# Substitutions in a minibinder against 3-hydroxyacyl-[acyl-carrier-protein] dehydratase

The target is 3-hydroxyacyl-[acyl-carrier-protein] dehydratase from Dinghuibacter.

Target sequence: MTLMDDFYRVSAHQLTDGLLQATLVFDPAHRIFEGHFPGQPVVPGVCMMQIVKELVEKYVLGTPTRLTHADAAKFLRMIDPRETASVEAEVRHENGKVVARLYSGDTVYFKYTATFKTR

Starting binder: NPEEFSGEELIFLWYVYGAAQLFMDKEEAREYVEDLDEMLKENLTEEDRKRVEEVKKKLEEVLSQ

Co-folded model of the target and the binder:
């Protein structure tokens, strides 16, 4: 199961010289938010990692991948989809290595460095 | 002489556990069980072995669906 077009959708994207820029829109009614957390929905950190993987699969490589190394995952601020329905993703991919962040304006929510292998 | 997991292995295990809980399908779960079985062949600390076994148990729950 994937999260794209279910937990979130991509409303805009552009890939230029190995840099993907994408706008993500969350579905605040999604069942994942019921478990994370009753009364206070937040985008789970694992979902942020999965979103980056899916963006790379769809817009950069065009093929399924598998996470092999997660060099760093920094969860800097919680995303409540009722307050922040949309965030920007910036994903740089080079030779299987991914450096990504999720942000909105001057607020950075997530920074991630990982290695994916094609399946 | 066992070496403790680095941040990379800990982040990886955390991702697999959470993915198994929230969105992983059976085919992917089978692949990660193989990965974890390879990790269990290494000379792990008792704590790191327990971590891998806990994640594997979560994957087995996916497979039993």
């Amino acid at each position: 199961m994937t999260l794209m077009d279910d937990f979130y959708r991509v409303s805009a994207h552009q890939l230029t010289d190995g840099l993907l820029q994408a706008t993500l829109v969350f579905d605040p009614a999604h069942r994942i938010f019921e478990g994370h957390f009753p009364g206070q929905p937040v985008v789970p950190g694992v979902c942020m990692m999965q979103i980056v993987k899916e963006l790379v699969e769809k817009y950069v490589l065009g093929t399924p991948t598998r996470l092999t190394h997660a060099d760093a995952a920094k969860f800097l601020r919680m995303i409540d989809p009722r307050e922040t329905a949309s965030v920007e993703a910036e994903v740089r991919h080079e030779n299987g290595k991914v450096v990504a962040r999720l942000y909105s304006g001057d607020t950075v929510y997530f920074k991630y460095t990982a290695t994916f292998k094609t399946r | 002489n066992p070496e403790e997991f680095s941040g990379e292995e800990l982040i990886f295990l955390w991702y697999v556990y959470g993915a198994a809980q929230l969105f992983m399908d059976k085919e992917e779960a089978r692949e990660y069980v193989e990965d974890l079985d390879e990790m269990l062949k290494e000379n792990l600390t008792e704590e790191d072995r327990k971590r891998v076994e806990e994640v594997k148990k979560k994957l087995e729950e996916v497979l039993s669906q």

All structures here are computer models, and every effect on binding is predicted from them rather than measured.

## Design 1: G18D, D25L, E27R, Y32N

In the starting binder, our first baseline, Y32 rests against target R66, while G18, D25 and E27 only graze target V46, M1 and R119, respectively. With these substitutions, predicted affinity decreases sharply, and no reliable bound structure emerges. An aspartate beside nonpolar V46 may be costly, as may losing the aromatic ring at R66, but the effects cannot be separated.

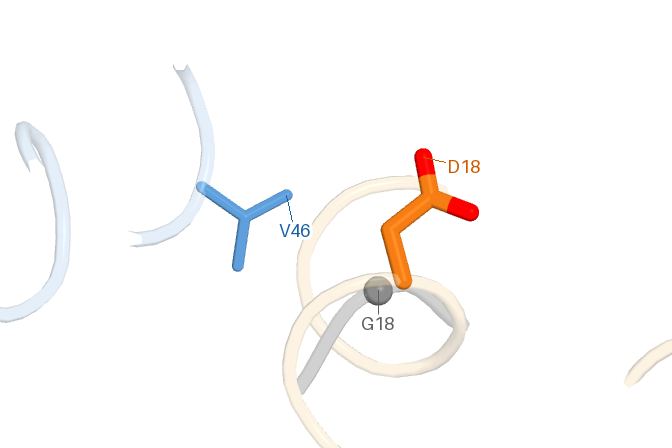
G18D near target V46, with the variant overlaid on the baseline pose, the old side chain gray, the new one orange and the target blue. Throughout, dashed lines are the polar contacts of just the one model drawn; the text follows the consensus of the predictions, so the two can differ.

## Design 2: Y15K

Binder Y15 lies against target V46, M49 and L67 and hydrogen-bonds to Q50. The lysine variant is a much poorer predicted binder and cannot be placed with confidence. Tyrosine offers both a broad nonpolar face and a hydroxyl, whereas lysine probably covers less of this hydrophobic patch and brings a charge that is expensive to bury.

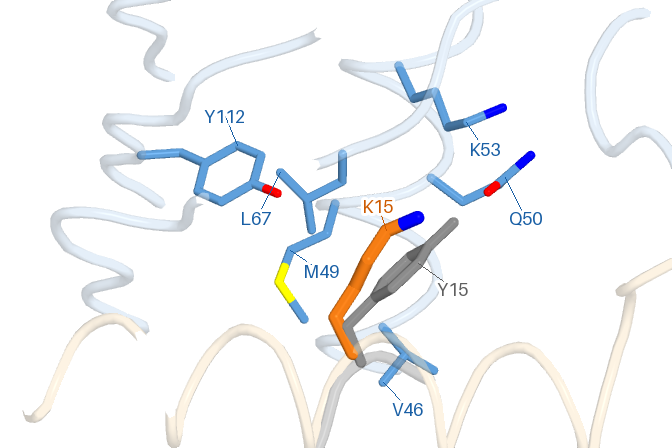
Y15K with target V46, M49, Q50, K53, L67 and Y112.

## Design 3: F23M, E27K, E31P, D35S

Binder F23 touches target L3, V46 and Q50. On the second helix, E31 and D35 form salt bridges with target R119 and R66, and E27 brushes R119. This design comes out far behind in the prediction, with its position on the target unresolved. Removing acids that face arginines, putting proline in a helix and replacing the ring could each contribute.

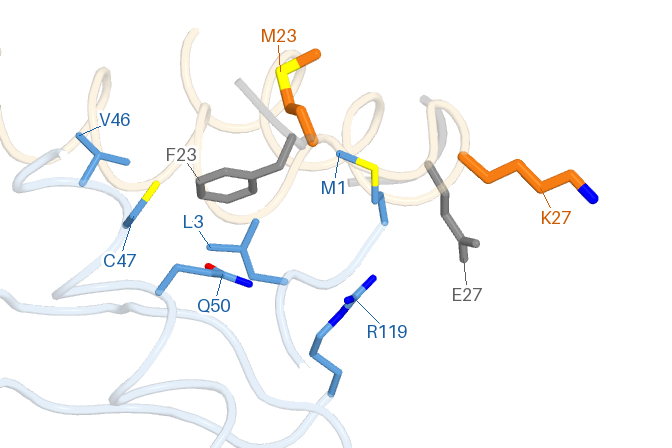
F23M and E27K overlaid on the baseline pose, near target M1, L3, V46, C47, Q50 and R119.

## Design 4: I11L, L22K, F23Y, E31R

Binder I11 covers target A70, A72 and A73, while L22 meets target H36 and P44 and makes a backbone hydrogen bond to target R31. F23 sits by target L3, V46 and Q50, and E31 pairs with R119. The predicted effect is strongly negative, and no dependable pose results. Possible causes include a charge at the nonpolar contact of position 22 and repulsion between the new arginine and target R119.

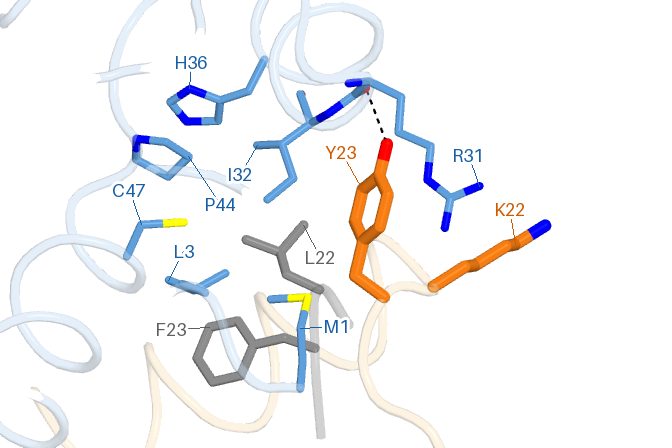
F23Y and L22K near target L3, R31, I32, H36, P44 and C47.

## Design 5: E8S

Binder E8 lies against target H69 and D71, close to the negative charge of D71. With serine here, predicted affinity increases. S8 hydrogen-bonds to target H69 and to the backbone of A70, so the gain likely comes from exchanging charge repulsion for a short polar group that suits the strand. E8S joins the baseline.

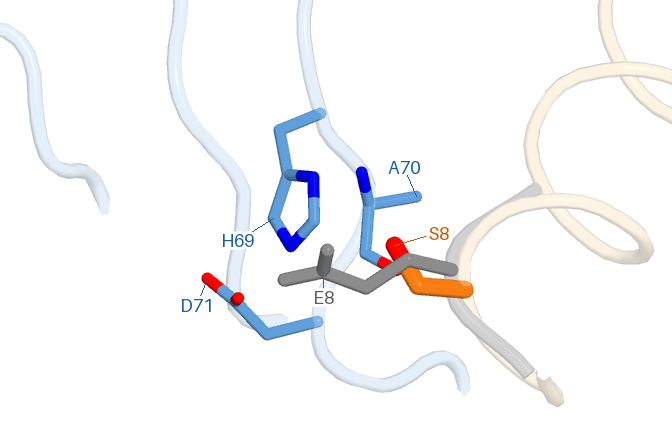
E8S beside target H69, A70 and D71.

## Design 6: F23I

In the new baseline, F23 reaches from its loop to target L3, V46, C47 and Q50. The isoleucine variant is expected to be a much weaker binder. I23 retains L3 and Q50 but loses V46 and C47. Elsewhere, binder L22 loses target H36, while binder F12 gains target T68. Hydrophobicity alone appears insufficient: the site seems to need the shape and reach of the phenyl ring.

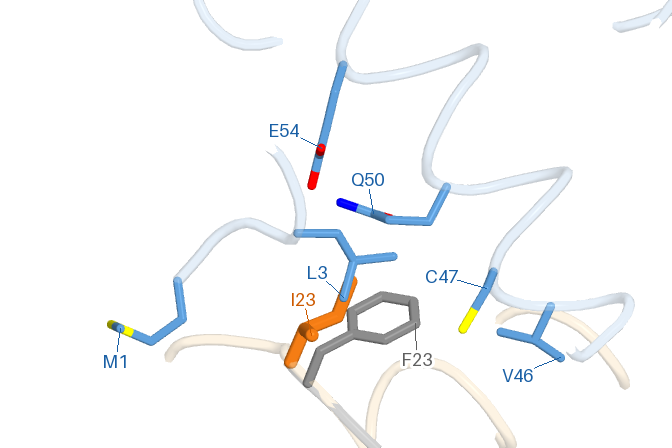
F23I with target M1, L3, V46, C47, Q50 and E54.

## Design 7: A19P, F23Y, E28D, D35L

Binder A19 grazes target V46, next to the site of F23, and E28 and D35 pair with target K53 and R66. Predicted affinity decreases greatly, and the model settles on no credible complex. Proline may distort the first helix and leucine cannot form a salt bridge, so we cannot assign the loss to the tyrosine's extra hydroxyl.

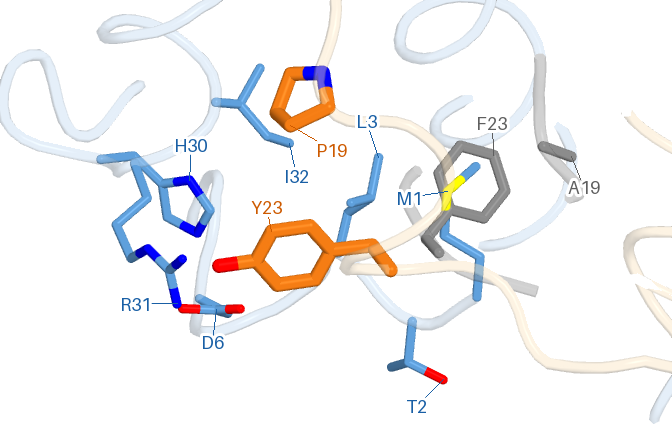
F23Y and A19P near target M1, T2, L3, D6, H30, R31 and I32.

## Design 8: I11E

Binder I11 rests on target A70 and A72. The glutamate variant comes out behind in the prediction. E11 keeps A72 and hydrogen-bonds to the backbone of A73, and binder F23 picks up target T2, but the A70 contact disappears. The new bond apparently does not repay the cost of placing a charge over these alanines.

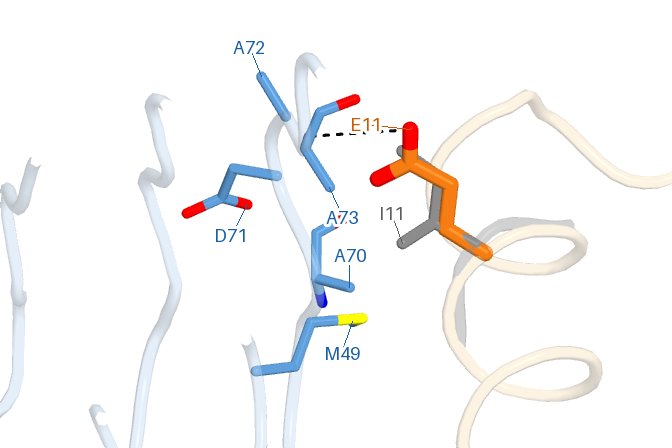
I11E with target M49, A70, D71, A72 and A73.

## Design 9: N1D, G18M, L22I, E38K

Binder N1 and E38 make no lasting contact with the target, and G18 skims target V46. L22 touches target H36 and P44, with a backbone hydrogen bond to R31. This is a far poorer predicted binder. M18 now presses against V46, while I22 meets I32 and H36 but loses P44 and the hydrogen bond. The bulk added at position 18 or the altered branching at 22 may unsettle the fit.

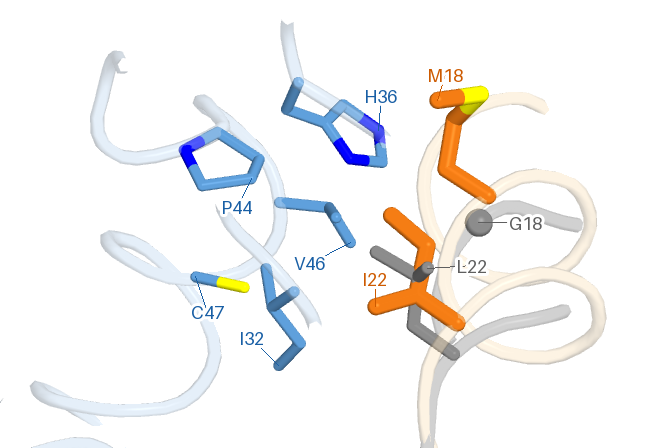
L22I and G18M with target I32, H36, P44, V46 and C47.

## Design 10: L10N, F12V, D25P, E38K

Binder F12 touches target L67, D25 brushes target M1, and neither L10 nor E38 engages the target consistently. The combination is expected to be a stronger binder. V12 contacts both L67 and H69, P25 grazes T2, and binder F23 also gains T2. Valine may fit the strand better, and proline may steady the loop, though neither is tested alone. All four substitutions enter the baseline.

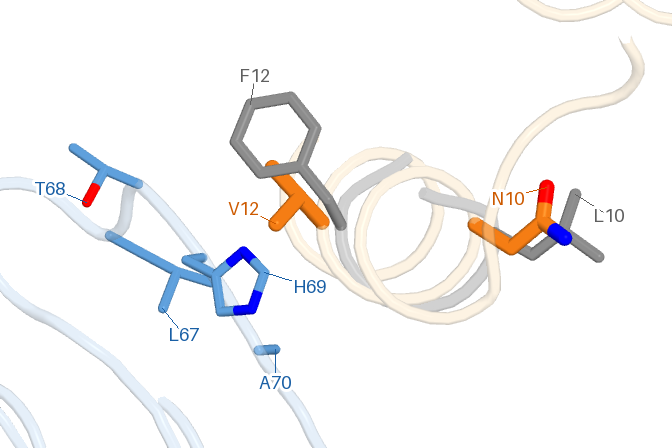
F12V and L10N near target L67, T68, H69 and A70.

## Design 11: G18S, A19P, F23I, E28D

Binder G18 and A19 lie lightly against target V46, F23 spans target T2, L3, V46, C47 and Q50, and E28 pairs with target K53. The predicted effect is heavily negative, with no trustworthy binding mode. F23I was damaging alone and probably contributes again, perhaps compounded by the helix proline.

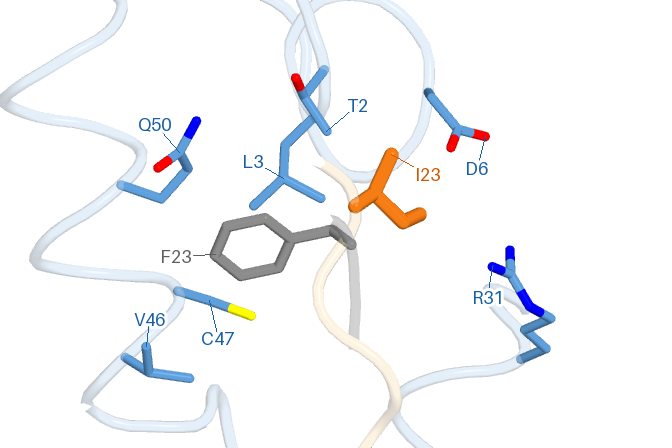
F23I overlaid on the baseline pose, with target T2, L3, D6, R31, V46, C47 and Q50.

## Design 12: N1G, Y17A, L36A, E42K

None of these binder residues has a persistent target contact. Predicted affinity is essentially unchanged, and the baseline stands. The replacements also stay clear of the target, which may explain why even trimming large side chains to alanine is tolerated.

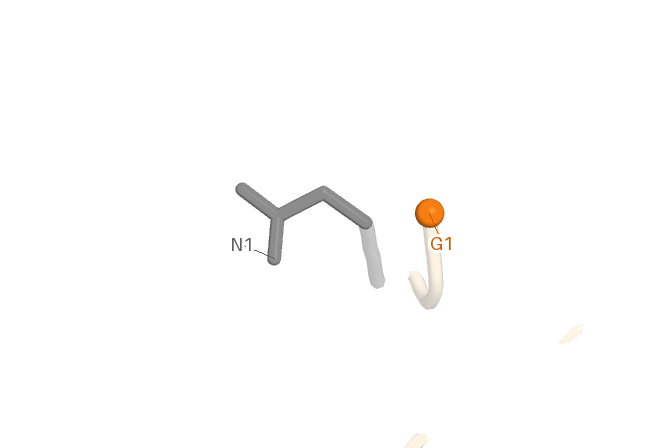
N1G, with no target residue near enough to show.

## Design 13: G7L, S8M, V12H, E28D

Binder G7 grazes target A70, S8 hydrogen-bonds to target H69 and the A70 backbone, V12 meets target L67 and H69, and E28 pairs with K53. The design falls well behind in the prediction. L7 finds no regular partner, M8 trades the hydrogen bonds for contact with D71, and H12 keeps only L67. D28 switches to target R119, and binder I11 loses A72. Larger side chains may prevent the helix from sitting close to the strand.

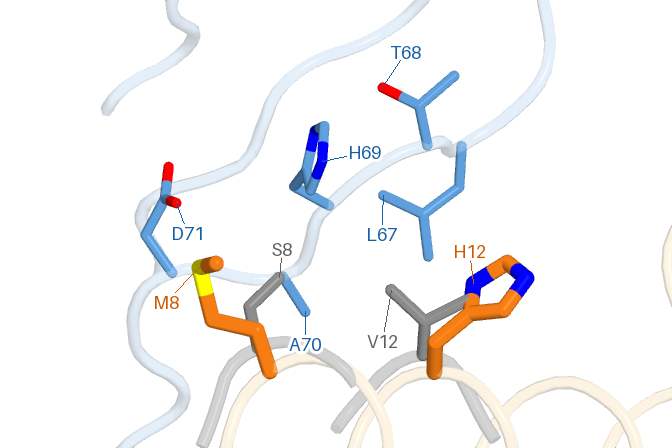
S8M and V12H beside target L67, T68, H69, A70 and D71.

## Design 14: V12E, E27P, E28S, E31D

Binder V12 touches target L67 and H69, E27 brushes target R119, and E28 and E31 bridge to K53 and R119. A much weaker binder is expected, and its placement is uncertain. A charge beside L67, a helix proline and the removal or shortening of the bridging acids are all plausible causes.

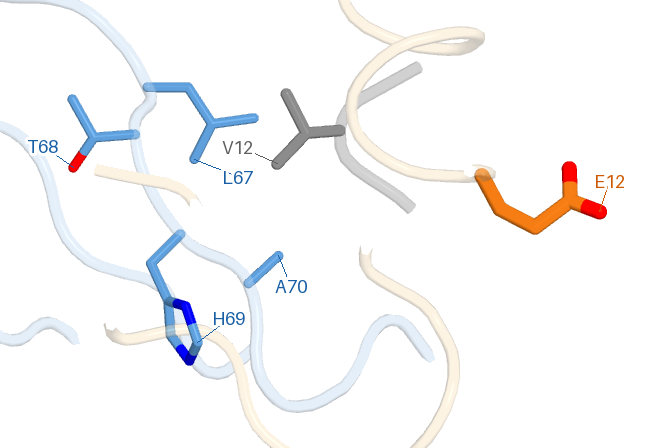
V12E overlaid on the baseline pose, near target L67, T68, H69 and A70.

## Design 15: S8I, A19L, L22D, D35E

Binder S8 hydrogen-bonds to target H69 and A70, A19 skims V46, L22 rests against H36 and P44, and D35 pairs with R66. Predicted affinity decreases steeply. E35 preserves the salt bridge, but I8 and D22 both disengage. L19 contacts target V46 and Q50, while binder Y15 and F23 lose V46, suggesting that the larger residue displaces its neighbors.

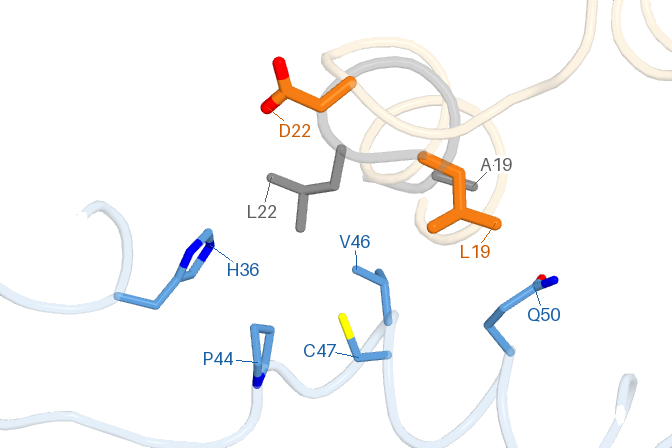
L22D and A19L with target H36, P44, V46, C47 and Q50.

## Design 16: F5L, D48S, L63I, S64A

Binder F5 lies in the opening loop and the other residues in the third helix, none in regular contact with the target. The result is a better predicted binder. The new side chains form no lasting target contacts either, so the interface does not explain the gain. All four substitutions are carried into the baseline.

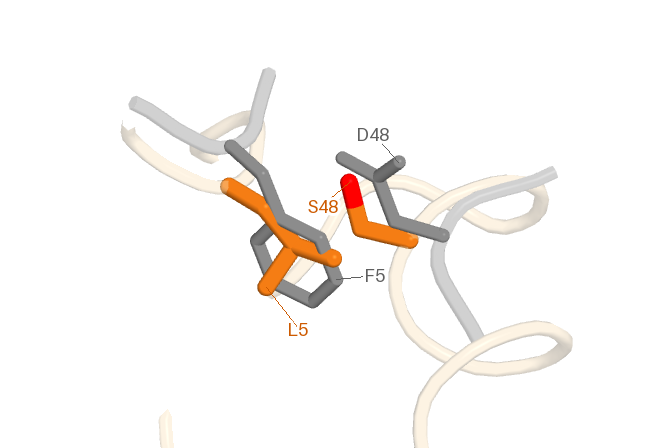
F5L and D48S, with no target residue close enough to draw.

## Design 17: V12F, K38E, S48D, I63L

These substitutions restore starting residues. Binder V12 touches target L67 and H69, while K38, S48 and I63 have no consistent target partner. The predicted effect is negative. F12 keeps L67 but loses H69, binder Y32 loses a hydrogen bond to the backbone of target L67, and binder E28 gains a salt bridge to R119. This fits a preference for valine at position 12, although the other reversions may matter too.

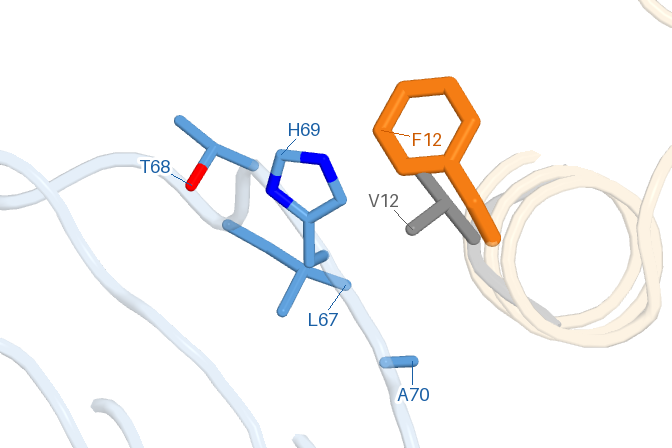
V12F beside target L67, T68, H69 and A70.

## The resulting binder

Design 16 is the best overall. It carries F5L, E8S, L10N, F12V, D25P, E38K, D48S, L63I and S64A, has a confidently modelled interface, and is expected to be a much stronger binder than the starting sequence.

Final sequence: NPEELSGSENIVLWYVYGAAQLFMPKEEAREYVEDLDKMLKENLTEESRKRVEEVKKKLEEVIAQ

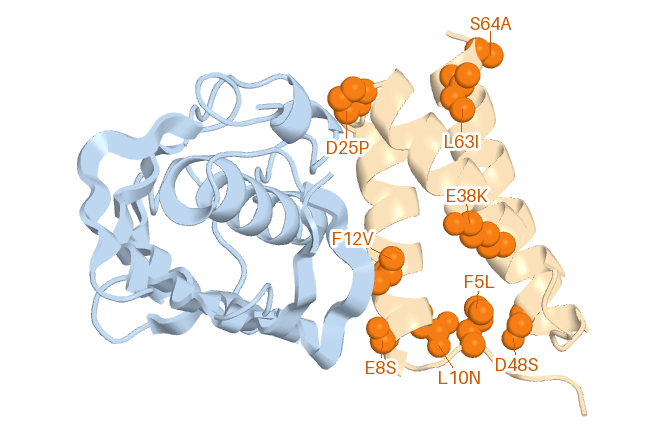
The final complex, with the target pale blue, the binder pale orange and side chains that differ from the start as orange spheres.

## What this target wants from a binder

The predictions favor aromatic side chains around the target helix bearing V46. Binder Y15 covers V46, M49 and L67 and hydrogen-bonds to Q50, while F23 spans T2, L3, V46, C47 and Q50. Single substitutions support both choices. Binder W14 contacts target G45, V46, M49 and F75, but is never varied. Nearby, the better designs keep leucine at 22 against target H36 and P44, and small residues at 18 and 19.

Along the target strand from L67 to A72, the predictions favor a short hydrogen-bonding serine at binder position 8, nonpolar isoleucine at 11 and, less certainly, valine at 12. On the second helix, binder E28, E31 and D35 complement target K53, R119 and R66, while Y32 lies against R66. These residues are changed only in combinations, so their individual worth is unknown.

The clearest things to avoid are an acid at position 8 beside target D71, a charge at 11 or 15, and loss of the ring at 23. With weaker evidence, the predictions also disfavor bulk at 18 and 19, charge at 22, proline in the contacting helices and removal of the acids that face the target's basic residues.